# Side-chain edits in an antibody Fv against a mycobacterial DUF732 protein

This site on a DUF732 domain-containing protein from Mycobacterium poses a mixed chemical problem. Its strands and loops place tyrosine and proline rings among amides and charges, so a binder must cover nonpolar surface while satisfying the polar groups beside it. All structures and binding outcomes here are predictions from modeling, not measurements.

Target: MANVEEHTQGFLVEWYGPQAPTNSIGDVVDRLNNSAASASTDGKQVRLLTAMGVPADDYAFGVFAAESAALVAQVCQDAGDPAQRISSAVGWMRSRDC

Starting Fv: VH: EVQLVESGGGLVQPGGSLRLSCAASEFTIDDYLMSWVRQAPGKGLEWVSVILESGTIYYADSVKGRFTISRDSSKNTLYLQMNSLRAEDTAVYYCARLLKTTAFEYWGQGTLVTVSS VL: DIQMTQPPSPLFASVGDRVTITCRASQSIKKWVAWYQQKPGKAPKLLIYKASTLQSGVPSRFSGSGSETEFTLTISSLQPDDFATYYCQQGDNYTITFGQGTKVEIK

Predicted complex (target, then binder):
């Protein structure tokens, strides 16, 4: 279970239709993690928390903890997986056993 | 009902500039993929540009560096700034709202741009 | 960019004919093709998306099929209102291309 770091916000990233990597979500996760790691070496806080493909709906999403939506958009673009939609997100996590 | 109304077309000399507007009603343009498509007289459809919900933008190679798509959320209006216009840019320009599949669901009526000396 | 190729126009047909219009993509686009009808002086109208999903309000005589690189639009029994130009379209990687169009004309 990953915690959102202090001074970061949650962001939902969505991919739809032909752009949704529902059968290759693991590859997308690897690219996004690599891109986020590169951005983090400059002191910017961004981290992929989870991602999921939903093949029946031609839909996929990822959740980031990050300083800003702009940073998330850059990470996705640099990974070769440009976000179609980015939304500010709030979440709830079960303490201690998440 | 969903409406898209283009304006700003007209006659312009080569090398000139125009800005097209597309006023949208009954939906918020930031929530959809929005695009410009053009059609030269007697010719087929040619995609020009798309702006994603995230704000990411793509252009056709034929217009890169000369055209700029943008939107103004407060006016619910899509724009196409066209610079360094050429005779081959003469066309009816359509504004469109896209489905998430990139199909063109709603189209405006079009606005004619004529580039001629 | 992905090229979308439609056979040369025109396609001549009579009212009542079964009309088939083809479209080829230069590489696989899976099911992600859309079809449009356009009449002179009018904006295009979406008929079909996702290869075979009929847009709301489109008559059931229109259907679509195909996958990967080969797609067809079929009009099961051509009506007078169906004489028009038809375009296929794809948008992989948000780089959109249309076919050249196929004009269906009266025989």
């Amino acid at each position: 279970m990953a915690n959102v770091e202090e001074h970061t916000q949650g962001f939902l990233v969505e991919w739809y239709g032909p752009q949704a990597p529902t059968n290759s979500i693991g590859d997308v996760v690897d690219r996004l993690n690599n891109s986020a790691a590169s951005a983090s070496t400059d002191g910017k806080q961004v981290r992929l928390l989870t991602a999921m493909g939903v093949p029946a709906d031609d839909y996929a999403f990822g959740v980031f903890a990050a300083e800003s939506a702009a940073l998330v958009a850059q990470v996705c673009q640099d990974a070769g997986d440009p976000a179609q939609r980015i939304s500010s997100a709030v979440g709830w996590m079960r303490s201690r056993d998440c | 009902e969903v409406q898209l109304v283009e304006s700003g077309g007209g006659l312009v000399q080569p090398g000139g500039s125009l800005r097209l507007s597309c006023a949208a009603s009954e939906f918020t343009i930031d929530d959809y993929l929005m695009s410009w498509v053009r059609q030269a007289p007697g010719k087929g459809l040619e995609w020009v540009s798309v702006i994603l919900e995230s704000g990411t933008i793509y252009y056709a190679d034929s217009v890169k560096g000369r055209f700029t798509i943008s939107r103004d959320s407060s006016k619910n209006t899509l724009y196409l700034q066209m610079n360094s216009l050429r005779a081959e840019d003469t066309a009816v320009y359509y504004c469109a709202r896209l489905l998430k599949t990139t199909a063109f669901e709603y189209w405006g009526q079009g606005t004619l741009v004529t580039v001629s000396s | 960019d992905i090229q979308m190729t439609q056979p040369p126009s025109p396609l001549f047909a009579s009212v009542g004919d079964r009309v088939t219009i083809t479209c080829r993509a230069s590489q696989s686009i899976k099911k992600w093709v859309a079809w449009y009808q356009q009449k002179p002086g009018k904006a295009p109208k979406l008929l079909i998306y996702k290869a075979s999903t009929l847009q709301s309000g489109v008559p059931s005589r229109f259907s679509g099929s195909g996958s990967e690189t080969e797609f067809t639009l079929t009009i099961s029994s051509l009506q007078p209102d169906d004489f028009a130009t038809y375009y296929c379209q794809q948008g992989d990687n948000y780089t959109i291309t249309f076919g050249q169009g196929t004009k269906v004309e009266i025989k």

Numbering is sequential along each chain. Initially, heavy-chain CDR-H2 hydrogen-bonds to target Ala83 and Gln84, and CDR-H3 meets target Tyr16. The light chain covers target Gly17 to Gln19 and reaches Asp58 and Gln84. Each variant is compared with the parent sequence, the best design up to that point.

## Heavy-chain K100R and light-chain N93S

In this variant, the predicted interaction with the target is preserved. Heavy-chain Arg100 rests against target Tyr16 as lysine does. Light-chain position 93 loses its backbone hydrogen bond to target Gln19, while heavy-chain Glu53 gains a bond to Tyr16, possibly compensating. Neither edit is kept.

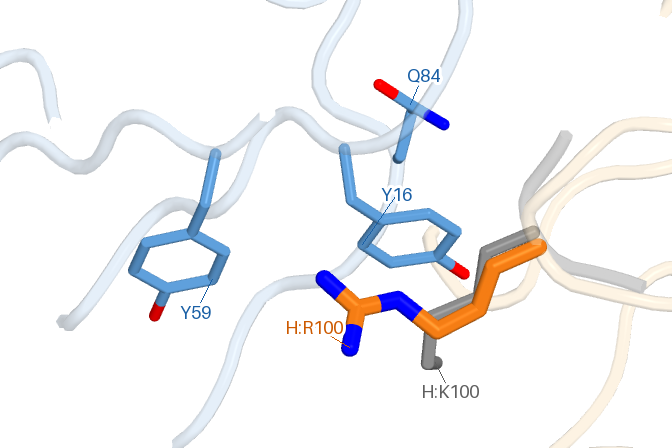
Heavy-chain K100R near target Tyr16, Tyr59 and Gln84, with the old side chain gray, the new one orange and target residues blue. Here and below, any dashes link polar atoms that lie close in one sampled model; the text goes by what most predictions agree on, which may be fewer bonds.

## Heavy-chain E53R and light-chain D92S

When these edits are modeled, the complex is destabilized, and no reliable placement emerges. In the parent sequence, heavy-chain Glu53 hydrogen-bonds to target Gln84 and lies against Arg85, which could repel an arginine. Light-chain Asp92 only grazes the target, but its replacement may contribute. Both edits are discarded.

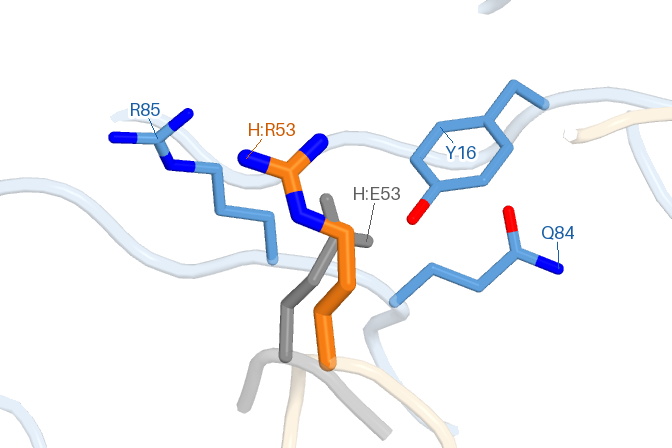
Heavy-chain E53R near target Tyr16, Gln84 and Arg85.

## Heavy-chain K100R and T102N

Introducing this pair improves predicted binding. Heavy-chain Arg100 now adds a hydrogen bond to its contact with target Tyr16, while position 102 shifts from skimming target Gln19 to skimming Pro18. The bond is a plausible cause, although K100R brings no net gain alongside light-chain N93S. Both edits enter the parent sequence.

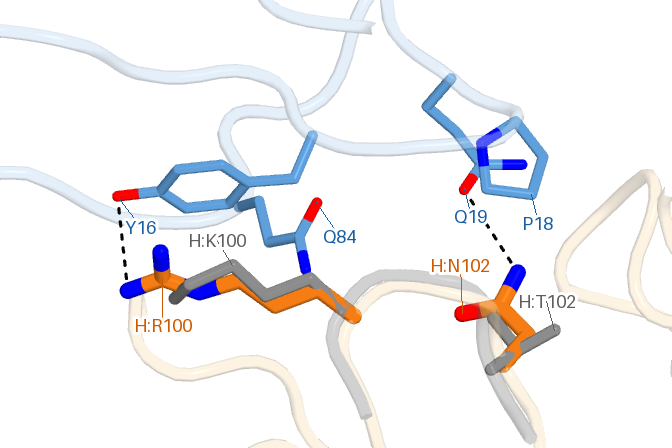
Heavy-chain K100R and T102N near target Tyr16, Pro18, Gln19 and Gln84.

## Heavy-chain E53Y and light-chain D92K

For predicted binding, this combination is harmful. Heavy-chain Tyr53 reaches the backbone of target Ile86, but positions 53 and 54 both lose their backbone pairing with target Gln84, suggesting that the ring displaces CDR-H2. Light-chain Lys92 retains the backbone hydrogen bond that aspartate now makes to target Gln19. Neither edit is kept.

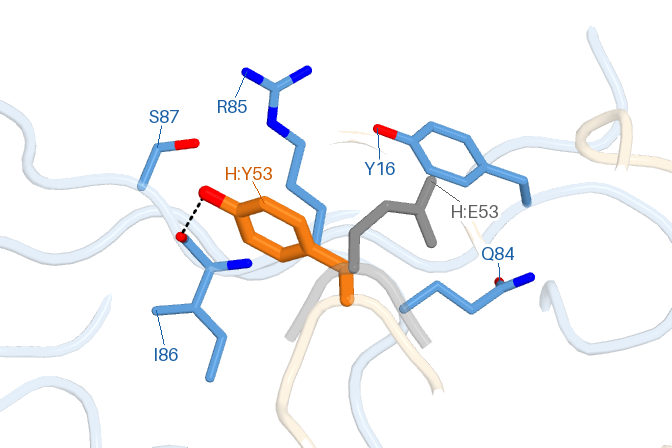
Heavy-chain E53Y near target Tyr16, Gln84, Arg85 and Ile86.

## Heavy-chain T101V

Carrying T101V, the modeled complex appears less stable than with the parent sequence. Valine replaces the threonine hydroxyl with a methyl group and brushes target Gly17 as well as Pro18. These faint contacts do not explain the decline, and threonine stays.

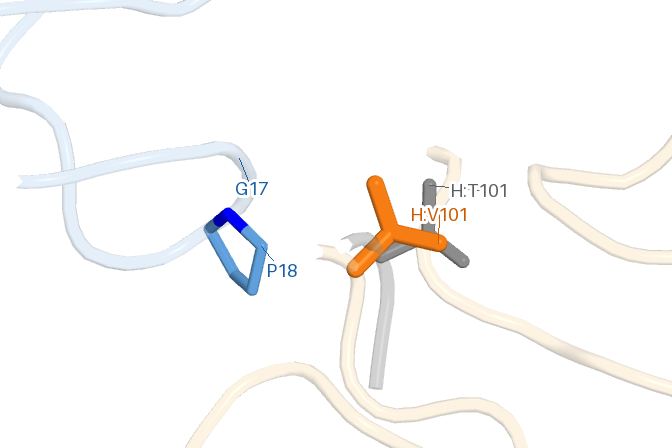
Heavy-chain T101V near target Gly17 and Pro18.

## Heavy-chain Y58F and R100V

In this variant, the computed interaction is preserved. Heavy-chain Val100 still touches target Tyr16 but cannot hydrogen-bond to it. Heavy-chain Phe58 meets target Pro82 as tyrosine does, and light-chain Tyr94 joins it there. Either the lost bond matters little or the added packing offsets it. The parent sequence is unchanged.

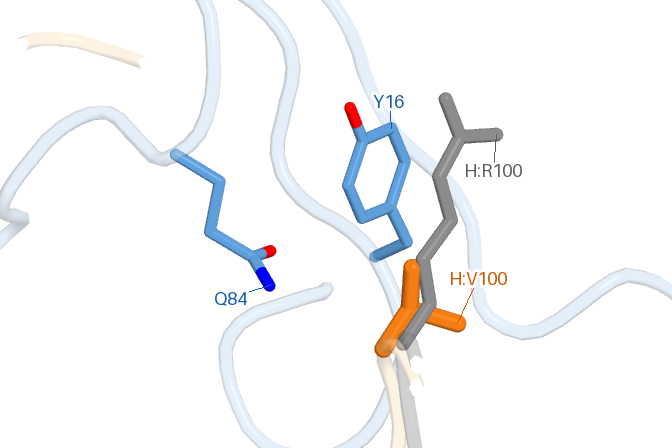
Heavy-chain R100V near target Tyr16 and Gln84.

## Heavy-chain S54T with light-chain G91E and D92V

When these edits are modeled, the complex is strongly destabilized. Heavy-chain Thr54 loses serine's hydrogen bonds to the backbone of target Ala83 and Gln84, and heavy-chain Glu53 also unpairs from Gln84. The added methyl may crowd the strand. Light-chain positions 91 and 92 keep their contacts with target Pro18 and Gln19, though their effects cannot be separated. All are discarded.

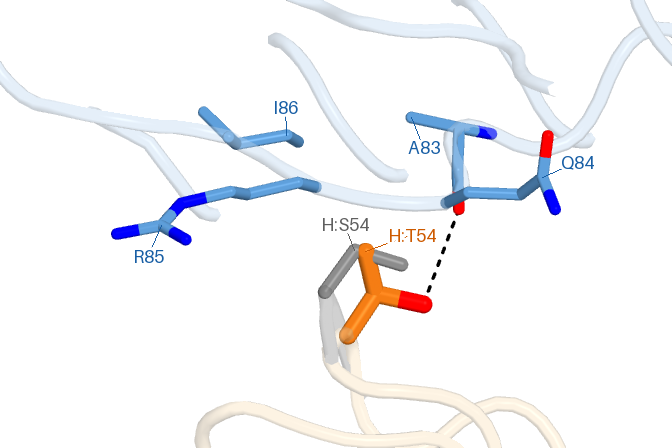
Heavy-chain S54T near target Ala83, Gln84, Arg85 and Ile86.

## Heavy-chain R100I and light-chain Y94T

Introducing this pair lowers predicted binding. Heavy-chain Ile100 touches target Tyr16 without a hydrogen bond. Light-chain Thr94 scarcely reaches target Gln19, which tyrosine covers, and light-chain Asp92 loses its backbone bond there. Since valine is tolerated at heavy-chain position 100 alongside Y58F, the missing ring is the likelier cause. Neither edit is kept.

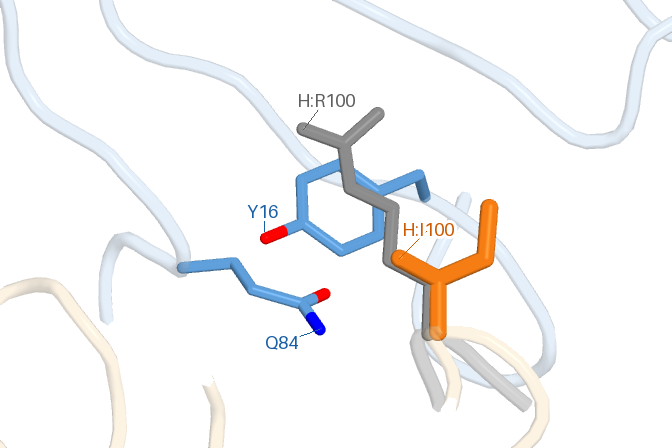
Heavy-chain R100I near target Tyr16 and Gln84.

## Light-chain Y94F

For predicted binding, Y94F is beneficial. Phenylalanine retains the contact with target Gln19 and adds Gln84, while heavy-chain Leu33 shifts from Gln84 to target Tyr16. The tyrosine hydroxyl has no target partner in the parent sequence, so removing it may let the ring settle between the glutamines. The edit is carried forward.

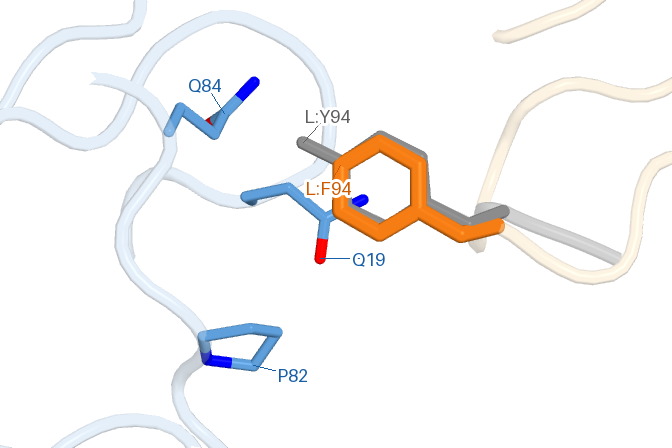
Light-chain Y94F near target Gln19, Pro82 and Gln84.

## Light-chain W32F

Carrying W32F, the modeled complex appears less stable. Tryptophan spans target Gly17, Pro18 and Asp58, whereas phenylalanine no longer reaches Asp58. Heavy-chain Asn102 also loses its packing against Pro18. The larger indole probably fills this space better, and it stays.

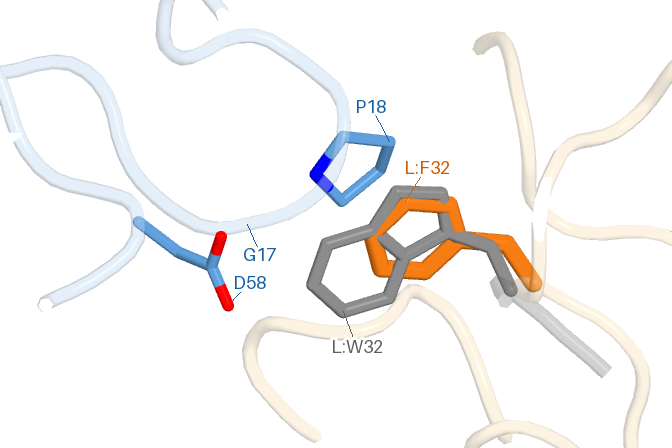
Light-chain W32F near target Gly17, Pro18 and Asp58.

## Heavy-chain Y58F and T101S

In this variant, the predicted interaction is strengthened. Heavy-chain Phe58 sits against target Pro82, which tyrosine only grazes in the current parent sequence. Heavy-chain Ser101 remains marginal to target Pro18. Aromatic packing against proline could explain the gain, but neither edit is tested alone. Both are carried forward.

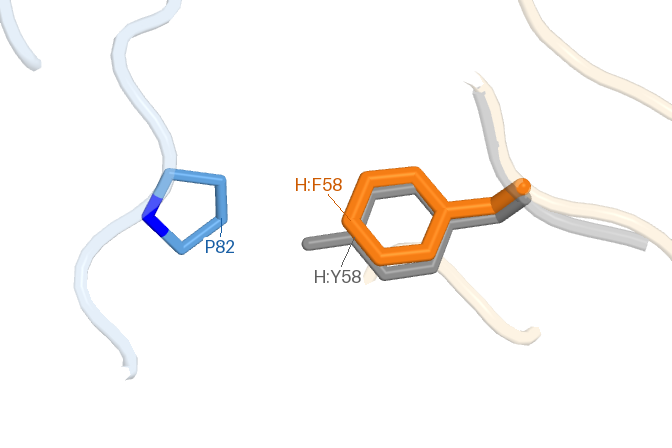
Heavy-chain Y58F near target Pro82.

## Heavy-chain E53W

When E53W is modeled, the complex is strongly destabilized. Tryptophan keeps the backbone pairing with target Gln84 but loses glutamate's hydrogen bond to target Tyr16 and its negative charge beside Arg85. Heavy-chain Leu33 leaves Tyr16, and light-chain Phe94 leaves target Pro82. New polar contacts elsewhere, including a salt bridge from heavy-chain Asp31 to Arg85, apparently cannot compensate. Glutamate stays.

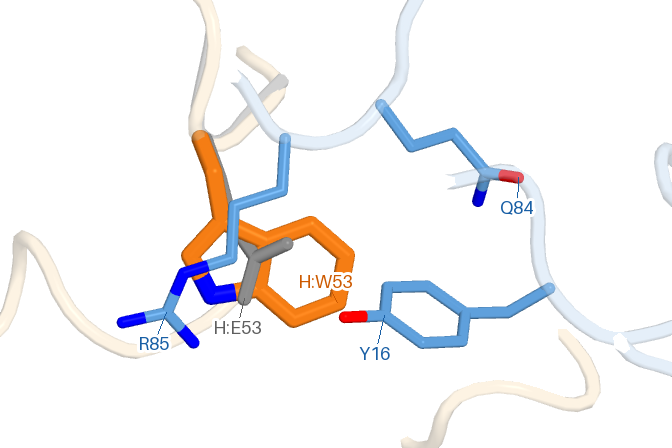
Heavy-chain E53W near target Tyr16, Gln84 and Arg85.

## Heavy-chain L52Y, T56I and N102D

Introducing these edits improves predicted binding. Heavy-chain Tyr52 extends leucine's contact with target Gln84 to Tyr16, Ile56 lies against target Pro82 where threonine hardly reaches, and Asp102 keeps the contact with target Pro18. Heavy-chain Arg100 gains a salt bridge to target Glu14, and Ser54 another hydrogen bond to the Gln84 backbone. Fuller coverage of the rings may help, though no edit is isolated. All enter the parent sequence.

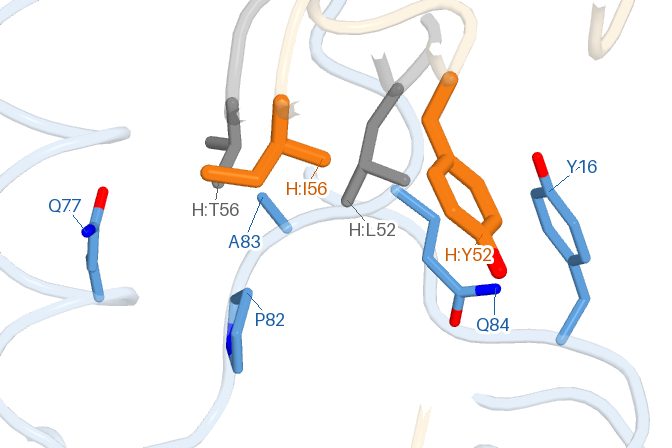
Heavy-chain L52Y and T56I near target Tyr16, Gln77, Pro82, Ala83 and Gln84.

## Heavy-chain E53K and S54E with light-chain D92S

For predicted binding, this combination is very harmful, and the Fv cannot be placed with confidence. Heavy-chain Lys53 would bring positive charge toward target Arg85, and Glu54 removes the hydroxyl that bonds to the target backbone at Ala83 and Gln84. Light-chain D92S alters a peripheral contact. These explanations remain tentative, and all the edits are discarded.

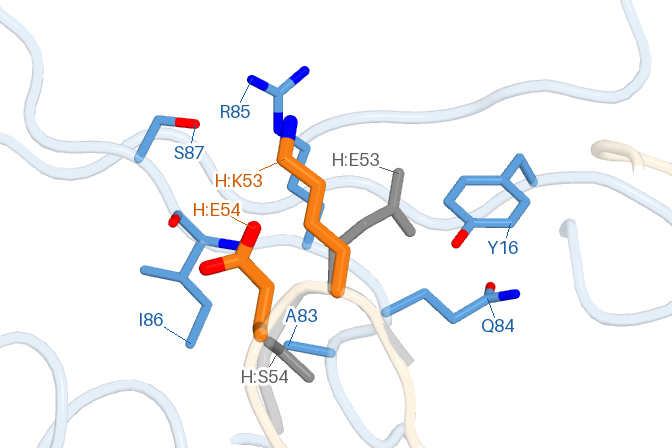
Heavy-chain S54E and E53K, laid onto the parent sequence's pose, near target Tyr16, Ala83, Gln84, Arg85 and Ile86.

## Light-chain G91S and F94M

Carrying these edits, the modeled complex appears less stable. Light-chain Ser91 loses glycine's backbone hydrogen bond to target Gln19. Flexible Met94 still meets target Gln19 and Pro82 but misses Gln84. Either loss could account for the decline, and neither edit is kept.

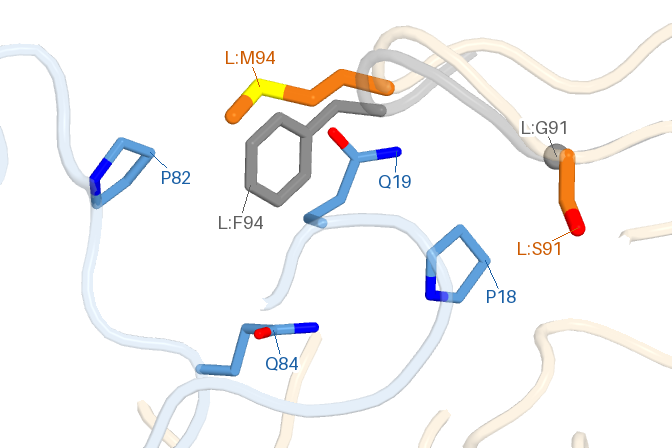
Light-chain F94M and G91S near target Pro18, Gln19, Pro82 and Gln84.

## The resulting design and what the site favors

The best design carries heavy-chain L52Y, T56I, Y58F, K100R, T101S and T102D, with light-chain Y94F. Its interface is modeled with confidence, and its predicted binding is far better than the starting Fv's.

Final Fv: VH: EVQLVESGGGLVQPGGSLRLSCAASEFTIDDYLMSWVRQAPGKGLEWVSVIYESGIIFYADSVKGRFTISRDSSKNTLYLQMNSLRAEDTAVYYCARLLRSDAFEYWGQGTLVTVSS VL: DIQMTQPPSPLFASVGDRVTITCRASQSIKKWVAWYQQKPGKAPKLLIYKASTLQSGVPSRFSGSGSETEFTLTISSLQPDDFATYYCQQGDNFTITFGQGTKVEIK

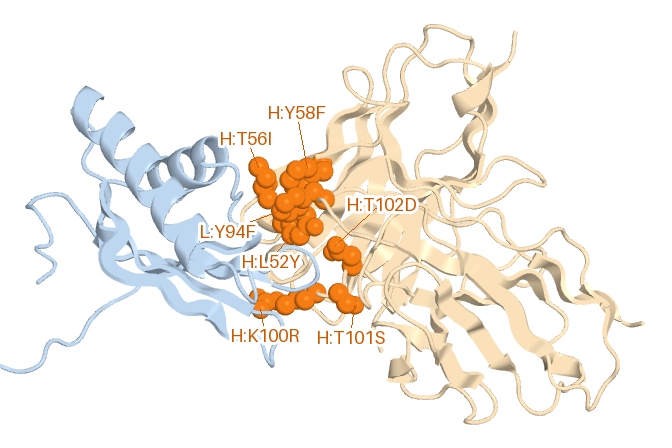
The final complex, with the target pale blue, the binder pale orange and side chains that differ from the start as orange spheres.

The predictions favor a polar anchor surrounded by rings and nonpolar side chains. Heavy-chain Glu53 and Ser54 form that anchor along target Ala83 to Ile86, supplying an acid near Tyr16 and Arg85 and a small hydroxyl for the backbone. Around it, heavy-chain Leu33 and Tyr52 cover target Tyr16, while Ile56 and Phe58 cover Pro82. Heavy-chain Arg100 pairs with target Glu14, although it lies near the like charge of Arg85 and may be replaceable.

On the light chain, the models favor Trp32 across target Gly17, Pro18 and Asp58, and Phe94 between target Gln19, Pro82 and Gln84. Light-chain Lys31 pairs with target Asp58, and the Gly91 backbone bonds to Gln19.

The clearest changes to avoid are tryptophan at heavy-chain position 53, valine at heavy-chain position 101 and phenylalanine at light-chain position 32. Combined edits also argue, less directly, against tyrosine or basic residues at heavy-chain position 53, enlarging heavy-chain Ser54 or light-chain Gly91, replacing light-chain Asp92, and losing the ring at light-chain position 94.